Interviewer: What chemical problem does this site on bacterial Endonuclease V pose?

Designer: It places an exposed, arginine-rich strand beside a helix bearing both aromatic and charged side chains. A binder has to satisfy backbone hydrogen-bonding groups, cover nonpolar surface and accommodate the charges around it. All structures and outcomes here are computed, and none is measured.

Interviewer: The target sequence is: MKAARLHPWRVTPAEAAAIQRRLAGLVRVGGALPRPPRLVAGADAAYSRSGGMVFAAVTVHAFPSLELVERRCAARPALFPYVPGLLTFREGPALVDAFGLVACAPDVVIFDGQGILHPRRMGVAAHMGVLLGVPTVGCAKSLLCGRCDEPGTARGAWTAVTGGGERLGACLRTREGVRPVYVSPGFGLGLEAAVETVLSCTTRYRLPEPVRSAHRFAALAKEDFEERAGEDGGVSGSLSDDGRR

The starting design, a 63-residue minibinder, is: MSEEVRRLLRELARFLPGGATARVLRDPEDGSLVVLVDSNTASDETARELFRTAFRLMFPRQR

Modelled complex:
Amino acid sequence: MKAARLHPWRVTPAEAAAIQRRLAGLVRVGGALPRPPRLVAGADAAYSRSGGMVFAAVTVHAFPSLELVERRCAARPALFPYVPGLLTFREGPALVDAFGLVACAPDVVIFDGQGILHPRRMGVAAHMGVLLGVPTVGCAKSLLCGRCDEPGTARGAWTAVTGGGERLGACLRTREGVRPVYVSPGFGLGLEAAVETVLSCTTRYRLPEPVRSAHRFAALAKEDFEERAGEDGGVSGSLSDDGRR
Amino acid sequence: MSEEVRRLLRELARFLPGGATARVLRDPEDGSLVVLVDSNTASDETARELFRTAFRLMFPRQR
């Protein structure tokens, strides 16, 4: 999958925020998926203990079986600083490389991170959706902005996440009695379709299977990298990468 | 271009069950070493072997 070259990645934080404001005008949210999904991808990134390397993974699954079709990973230096709300500029180059390896044509991509549920409406799923030109959904473990009520405890219960009088996302119960996830559209679909996409990709776990699969594959690359770095006699004083996207 | 740089620009391809491969490239824009892994449906053990091989090229042997 080729990403459009709409902006440089090697920019200052101020320039990155300006890029996000500009790209927000290209976001298209609303409606159903253009066609019933046959292929669903998950995407995630992990960081080395030092924070100097990023490992981006994309996994493609058949739908509705959720059987794995392909796994791709790109690893490269993380050259953008850790700044909340700008994390796409740390992992974006590696995500572009990983998507460039994808042979299939996913009908939708679920990211571990935010869609439009973001201060500038430009979470990783929205940003990557603009660059890739495909439907994208953010599925995040924590709330970045906006407010919502606690949803009911049953699987499929959800409440709107609102900001500035708009519905930006959903606080969604994917598993009974487990902490909800925060779903937002990124590109090419509306909120209800994004919720439906996430639910239809969950099994017995809080997170949808494509996201879990991408997370595991990124972690696999990171673990092997860390073993090599330790063998070279240098474990840095680590930078913890708990950043929000 | 030095022999070391020429060697680092080489792709490492490993054909395994499921068509899994790995490449190590230099990004011409910033000179970063980039690892690209196509694991398809290969097992985690196979994918780990590809990562290990690719990352070994990024960390030359210590003396």

How does it sit?

Designer: Its second strand pairs with the target's strand along R71, C73 and A75, while its second helix lies against target residues from F217 to R228. Each design is built on the best so far, the incumbent, and compared with it.

Interviewer: What does D27E+A42G do?

Designer: It scores far below the incumbent. Binder D27, in the first strand, forms a salt bridge with target R76, and the backbone of loop residue A42 hydrogen-bonds to target R71. The variant has no reliable placement. Glutamate's longer reach or glycine's flexibility could be responsible.

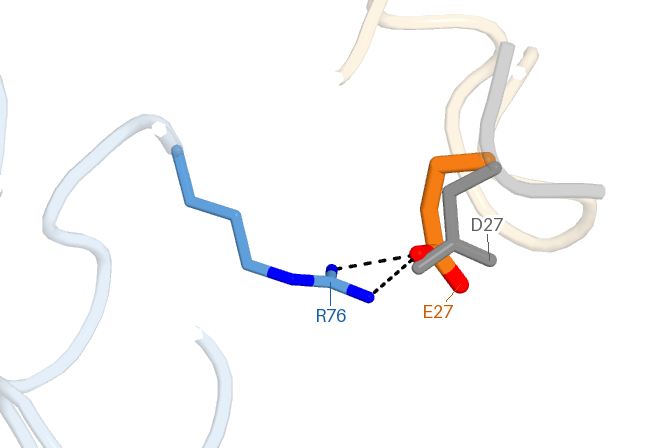
D27E beside target R76, with the old side chain gray, the new one orange and target residues blue. Each close-up shows one of several predicted models, with close polar atoms joined by dashes; some don't hold up in repeat predictions, and the text doesn't count them.

Interviewer: And E29A+N40Q, both in loops?

Designer: A large predicted loss. Binder N40 makes a backbone hydrogen bond with target R71 and another hydrogen bond to R72, whereas Q40 only grazes that strand. A29 gives up a faint contact with target R5. The lost hydrogen bonds seem the likelier cause, though neither substitution appears alone.

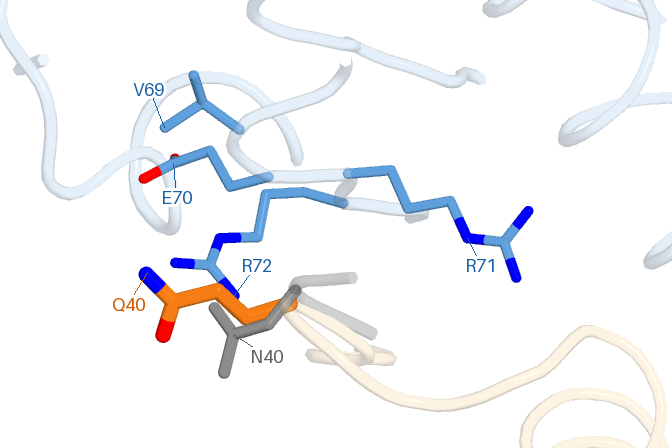
N40Q with target V69, E70, R71 and R72.

Interviewer: What about S43T+R56A?

Designer: The design scores level with the incumbent, which stays. In the binder's loop, T43 gains a backbone hydrogen bond to target R71, which S43 merely brushes. In the helix, A56 removes a positive charge near target R228. Both look helpful chemically, yet together they bring no clear benefit.

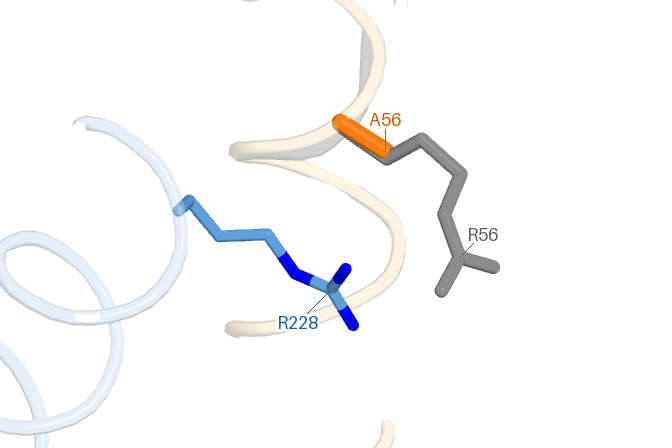
R56A with target R228.

Interviewer: How does D44E+F59H fare?

Designer: The modelled interface deteriorates sharply. Binder D44, early in the helix, forms a salt bridge with target R71 and touches L220, while F59 rests against target F225, R228 and D232. No dependable complex emerges. A longer acid may misplace the charge, and histidine offers a more polar ring.

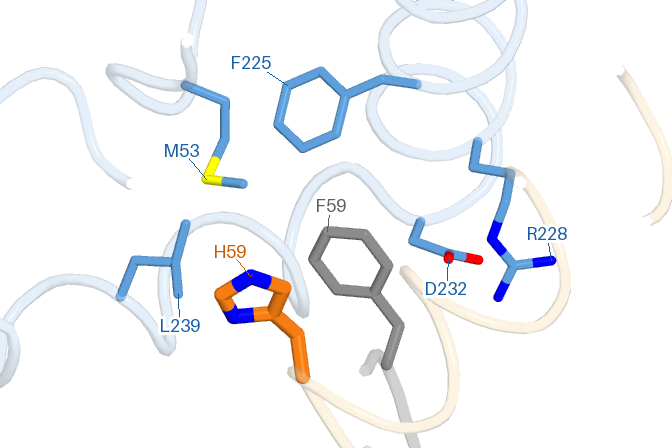
F59H with target M53, F225, R228, D232 and L239.

Interviewer: And V35L+T41W?

Designer: It falls far below the incumbent. Binder V35 pairs its backbone with target A75, and loop residue T41 leans on target V69. Leucine favors strands less than valine does, and tryptophan needs much more room than threonine, but the placement is too uncertain to confirm either explanation.

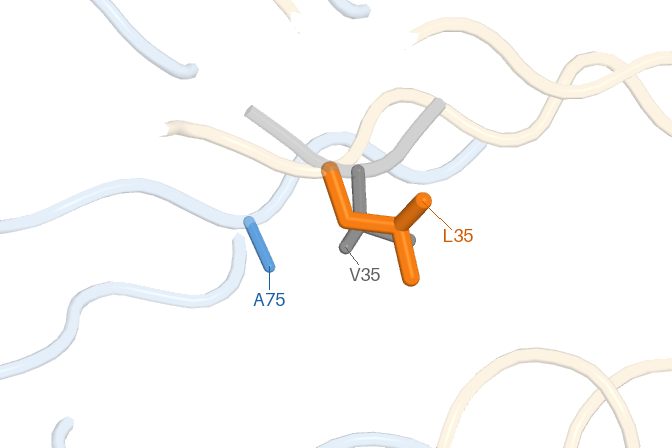
V35L, laid onto the earlier design's pose, with target A75.

Interviewer: What happens with R52Y+M58K in the second helix?

Designer: The predicted loss is large. Binder R52 has a hydrogen bond involving backbone with target D224, and M58 lies against target M53. The variant finds no convincing position. Putting lysine's charge at a nonpolar contact may be costly, as may removing a positive charge near an aspartate.

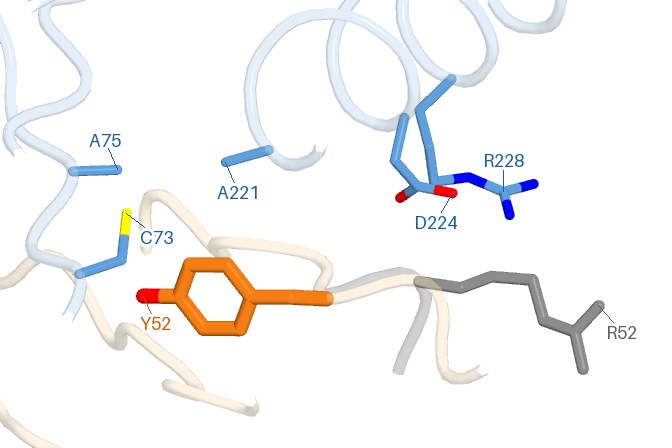
R52Y, laid onto the earlier design's pose, with target C73, A75, A221, D224 and R228.

Interviewer: What about N40Y+Q62K?

Designer: That scores far below the incumbent, with no trustworthy arrangement. Binder Q62, at the helix end, has no lasting target contact, while N40 hydrogen-bonds to target R71 and R72. As with glutamine, a larger residue may fit this loop position poorly.

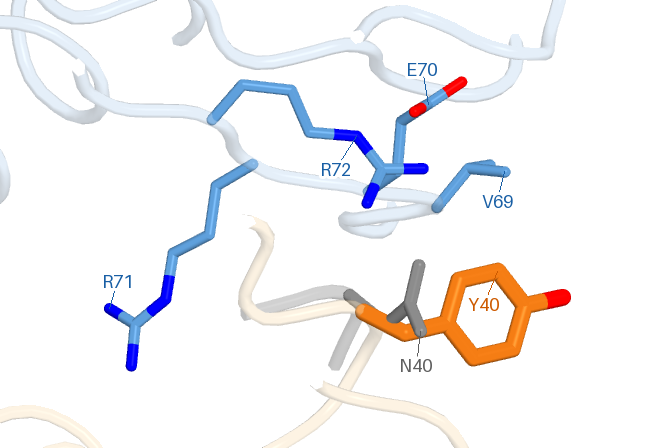
N40Y with target V69, E70, R71 and R72.

Interviewer: And D38S+A47L?

Designer: A large predicted gain, and this becomes the incumbent. In the binder's strand, S38 touches target R72 as D38 does. In the helix, L47 meets target F217 as A47 does, but its larger nonpolar side chain plausibly covers the ring better. The credit cannot be divided between them.

Elsewhere, binder D30 gains a salt bridge with target R76 and contact with L79, and D27 settles against R76. Binder N40 loses its backbone pairing with target R71, S39 loses one hydrogen bond to it, and T41 leaves target V69.

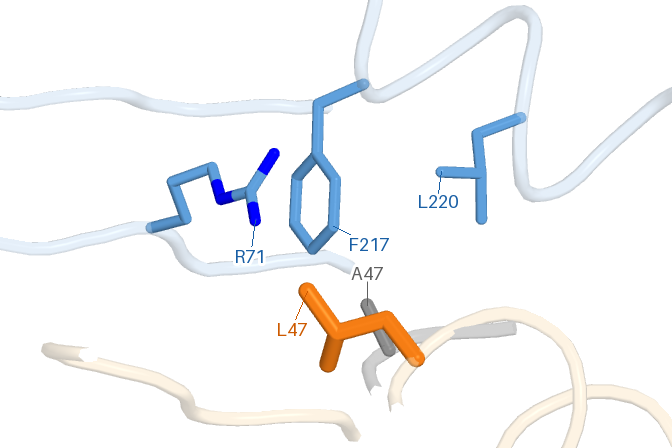
A47L with target R71, F217 and L220.

Interviewer: With those carried forward, what does F51L+F55N do?

Designer: The modelled interface deteriorates badly, leaving no reliable placement. Binder F51 lies among target C73, F217, L220, A221 and D224. A helical turn later, binder F55 meets the target's own F55, A75, D224 and F225. Both rings span the target's strands and helix, and smaller side chains probably leave that space underfilled.

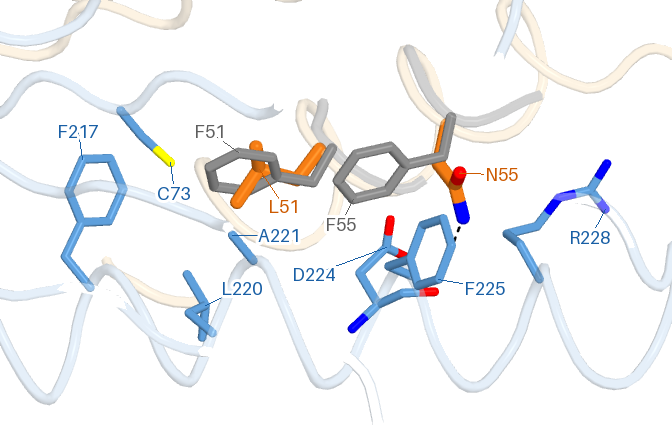
F51L+F55N with target C73, F217, L220, A221, D224, F225 and R228.

Interviewer: How about V34I+R48Y?

Designer: It scores about even, so neither substitution is kept. Binder I34, in the strand, retains valine's contact with target R76. Y48, in the helix, still lies against target L220 and D224 and adds a hydrogen bond to E227, while binder D27 loses some contact with target R76. Both positions appear to tolerate these replacements.

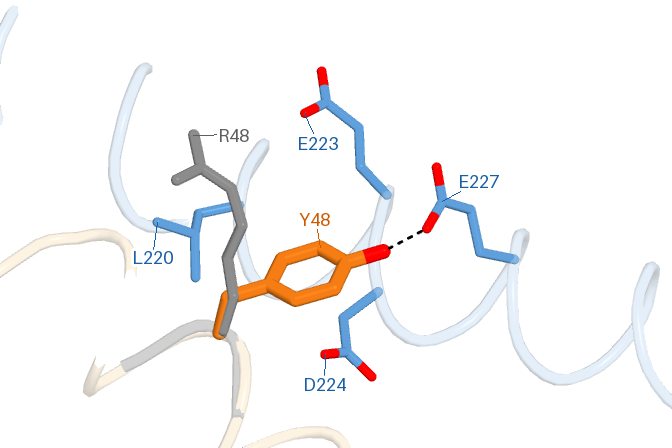
R48Y with target L220, E223, D224 and E227.

Interviewer: And V37S+D44N?

Designer: A steep predicted loss, with the binder's position unresolved. Binder V37 pairs its backbone with target C73. Serine can make the same bonds but favors strands less. Asparagine at binder position 44 lacks the charge for the salt bridge with target R71. Either could matter.

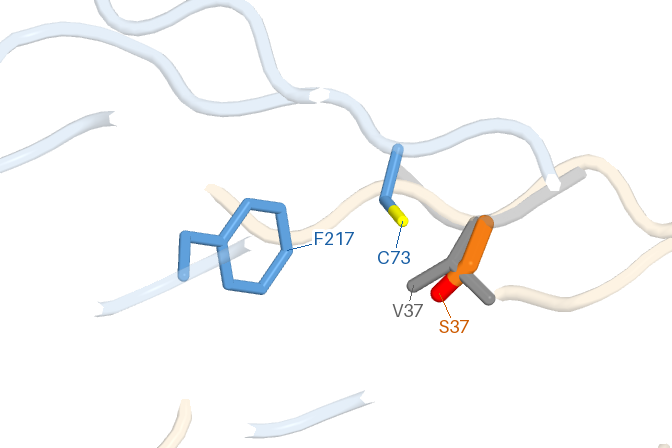
V37S with target C73 and F217.

Interviewer: What about V37Q+F55Q?

Designer: The design lands far below the incumbent and has no dependable placement. Polar amides replace the binder valine opposite target C73 and the binder ring beside target F225. Burying them without hydrogen-bond partners would be costly, which may explain the result.

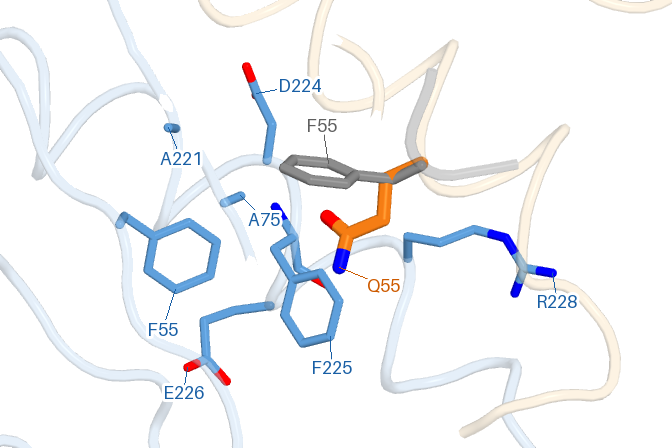
F55Q, laid onto the earlier design's pose, with target F55, A75, A221, D224, F225 and R228.

Interviewer: What comes of P60A+Q62S, at the end of the second helix?

Designer: The modelled interface improves, making this the incumbent. Neither position holds a steady target contact before or after, so direct contacts don't explain it. Binder M58 does gain contact with target F225. Removing proline might let the helix end settle, but that is an inference.

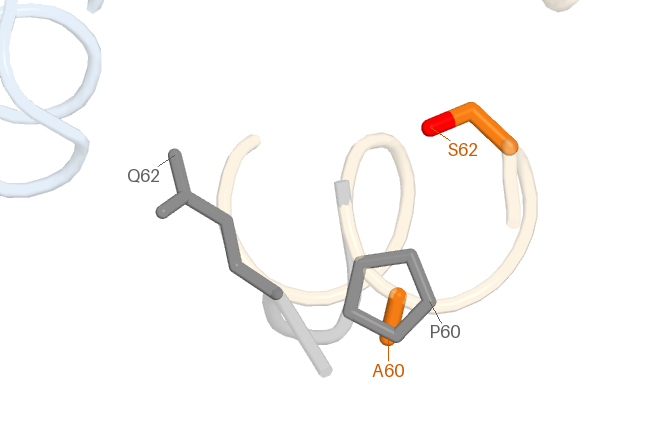
P60A+Q62S, with the old binder laid onto the new pose and no target residue close enough to draw.

Interviewer: On that background, how does F55N+R56M do?

Designer: It scores far below. Binder N55 keeps only target F225, losing the target's F55, A75, D224 and R228, and M56 makes no lasting contact. Binder D30 also loses target R76 and L79, and R48 leaves target D224, although R52 gains contact with D224 and L36 with target D97. Since replacing R56 was tolerated alongside S43T, the missing ring is the likelier cause.

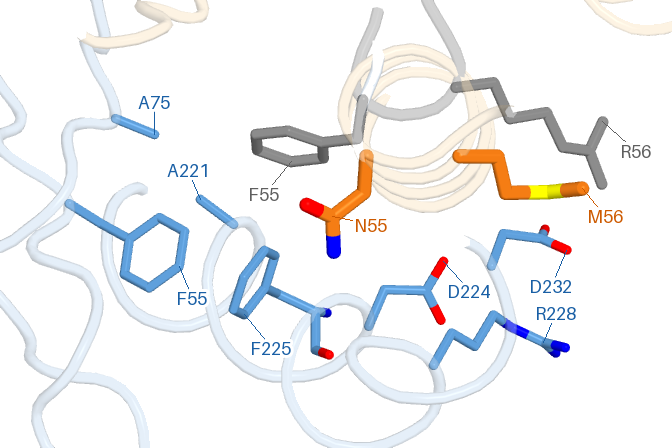
F55N+R56M with target F55, A75, D224, F225 and R228.

Interviewer: And A42V+F51K?

Designer: The predicted loss is large, and no convincing complex forms. Lysine at binder position 51 would bring charge into the largely nonpolar patch around target F217, L220 and A221. Valine could also crowd the binder loop where A42 hydrogen-bonds to target R71.

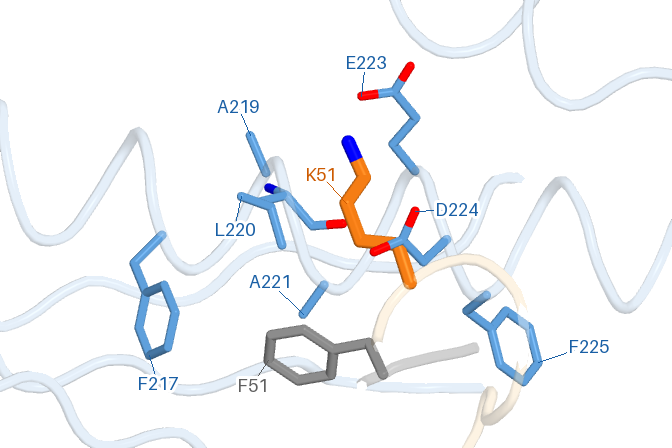
F51K, laid onto the earlier design's pose, with target F217, L220, A221, D224 and F225.

Interviewer: What about V37I+L47F?

Designer: It scores below the incumbent. Binder I37 keeps the backbone pairing with target C73 and adds packing there. F47 retains target F217 and reaches R71, and binder D44 gains a salt bridge with target R216. These additions don't account for the decline, though the bulkier pair may fit less comfortably.

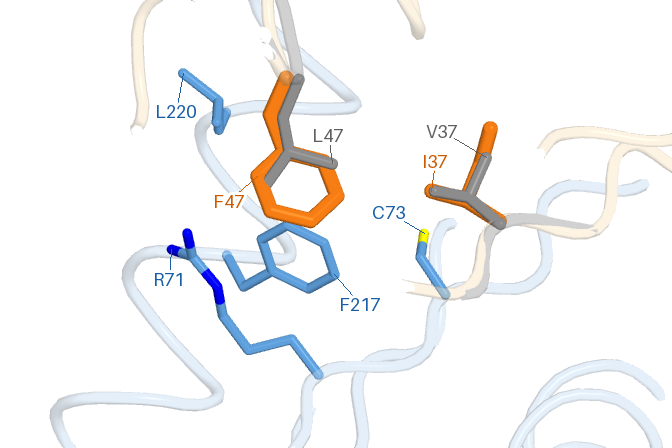
V37I+L47F with target R71, C73, F217 and L220.

Interviewer: Which design is best overall?

Designer: The one carrying D38S+A47L+P60A+Q62S. It scores far above the start, and its interface is predicted with confidence.

Its sequence is: MSEEVRRLLRELARFLPGGATARVLRDPEDGSLVVLVSSNTASDETLRELFRTAFRLMFARSR

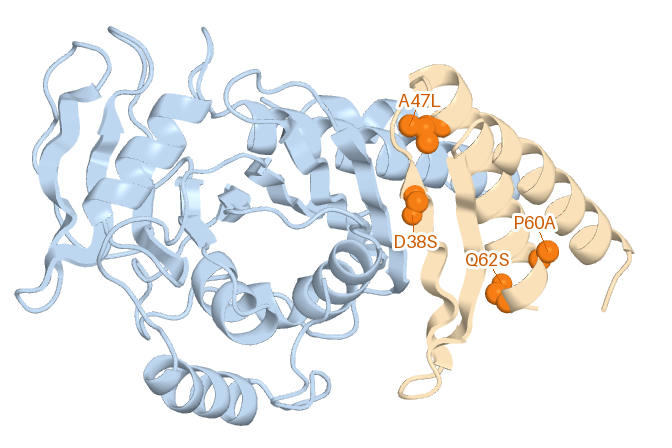
The final complex, with the target pale blue, the binder pale orange and side chains differing from the start as orange spheres.

Interviewer: So what does this target want from a binder?

Designer: The predictions favor a strand that pairs through binder V35, V37 and S39 with target A75, C73 and R71, followed by a loop that keeps N40 and A42. They favor aspartates at binder positions 27 and 30 for target R76, and at 44 for target R71.

The binder's helix should present a nonpolar face, with L47 against target F217, F51 and F55 spanning the target's strands and helix, and M58 and F59 beside target F225. The best design also has serine at 38 and a proline-free helix end, while binder positions 34, 43, 48 and 56 appear more forgiving.

The predictions argue against polar or charged residues at binder positions 37, 51, 55 and 58, larger residues at 40, and extra bulk at 37 and 47 together. Because every substitution comes paired with another, these single-position preferences remain inferences.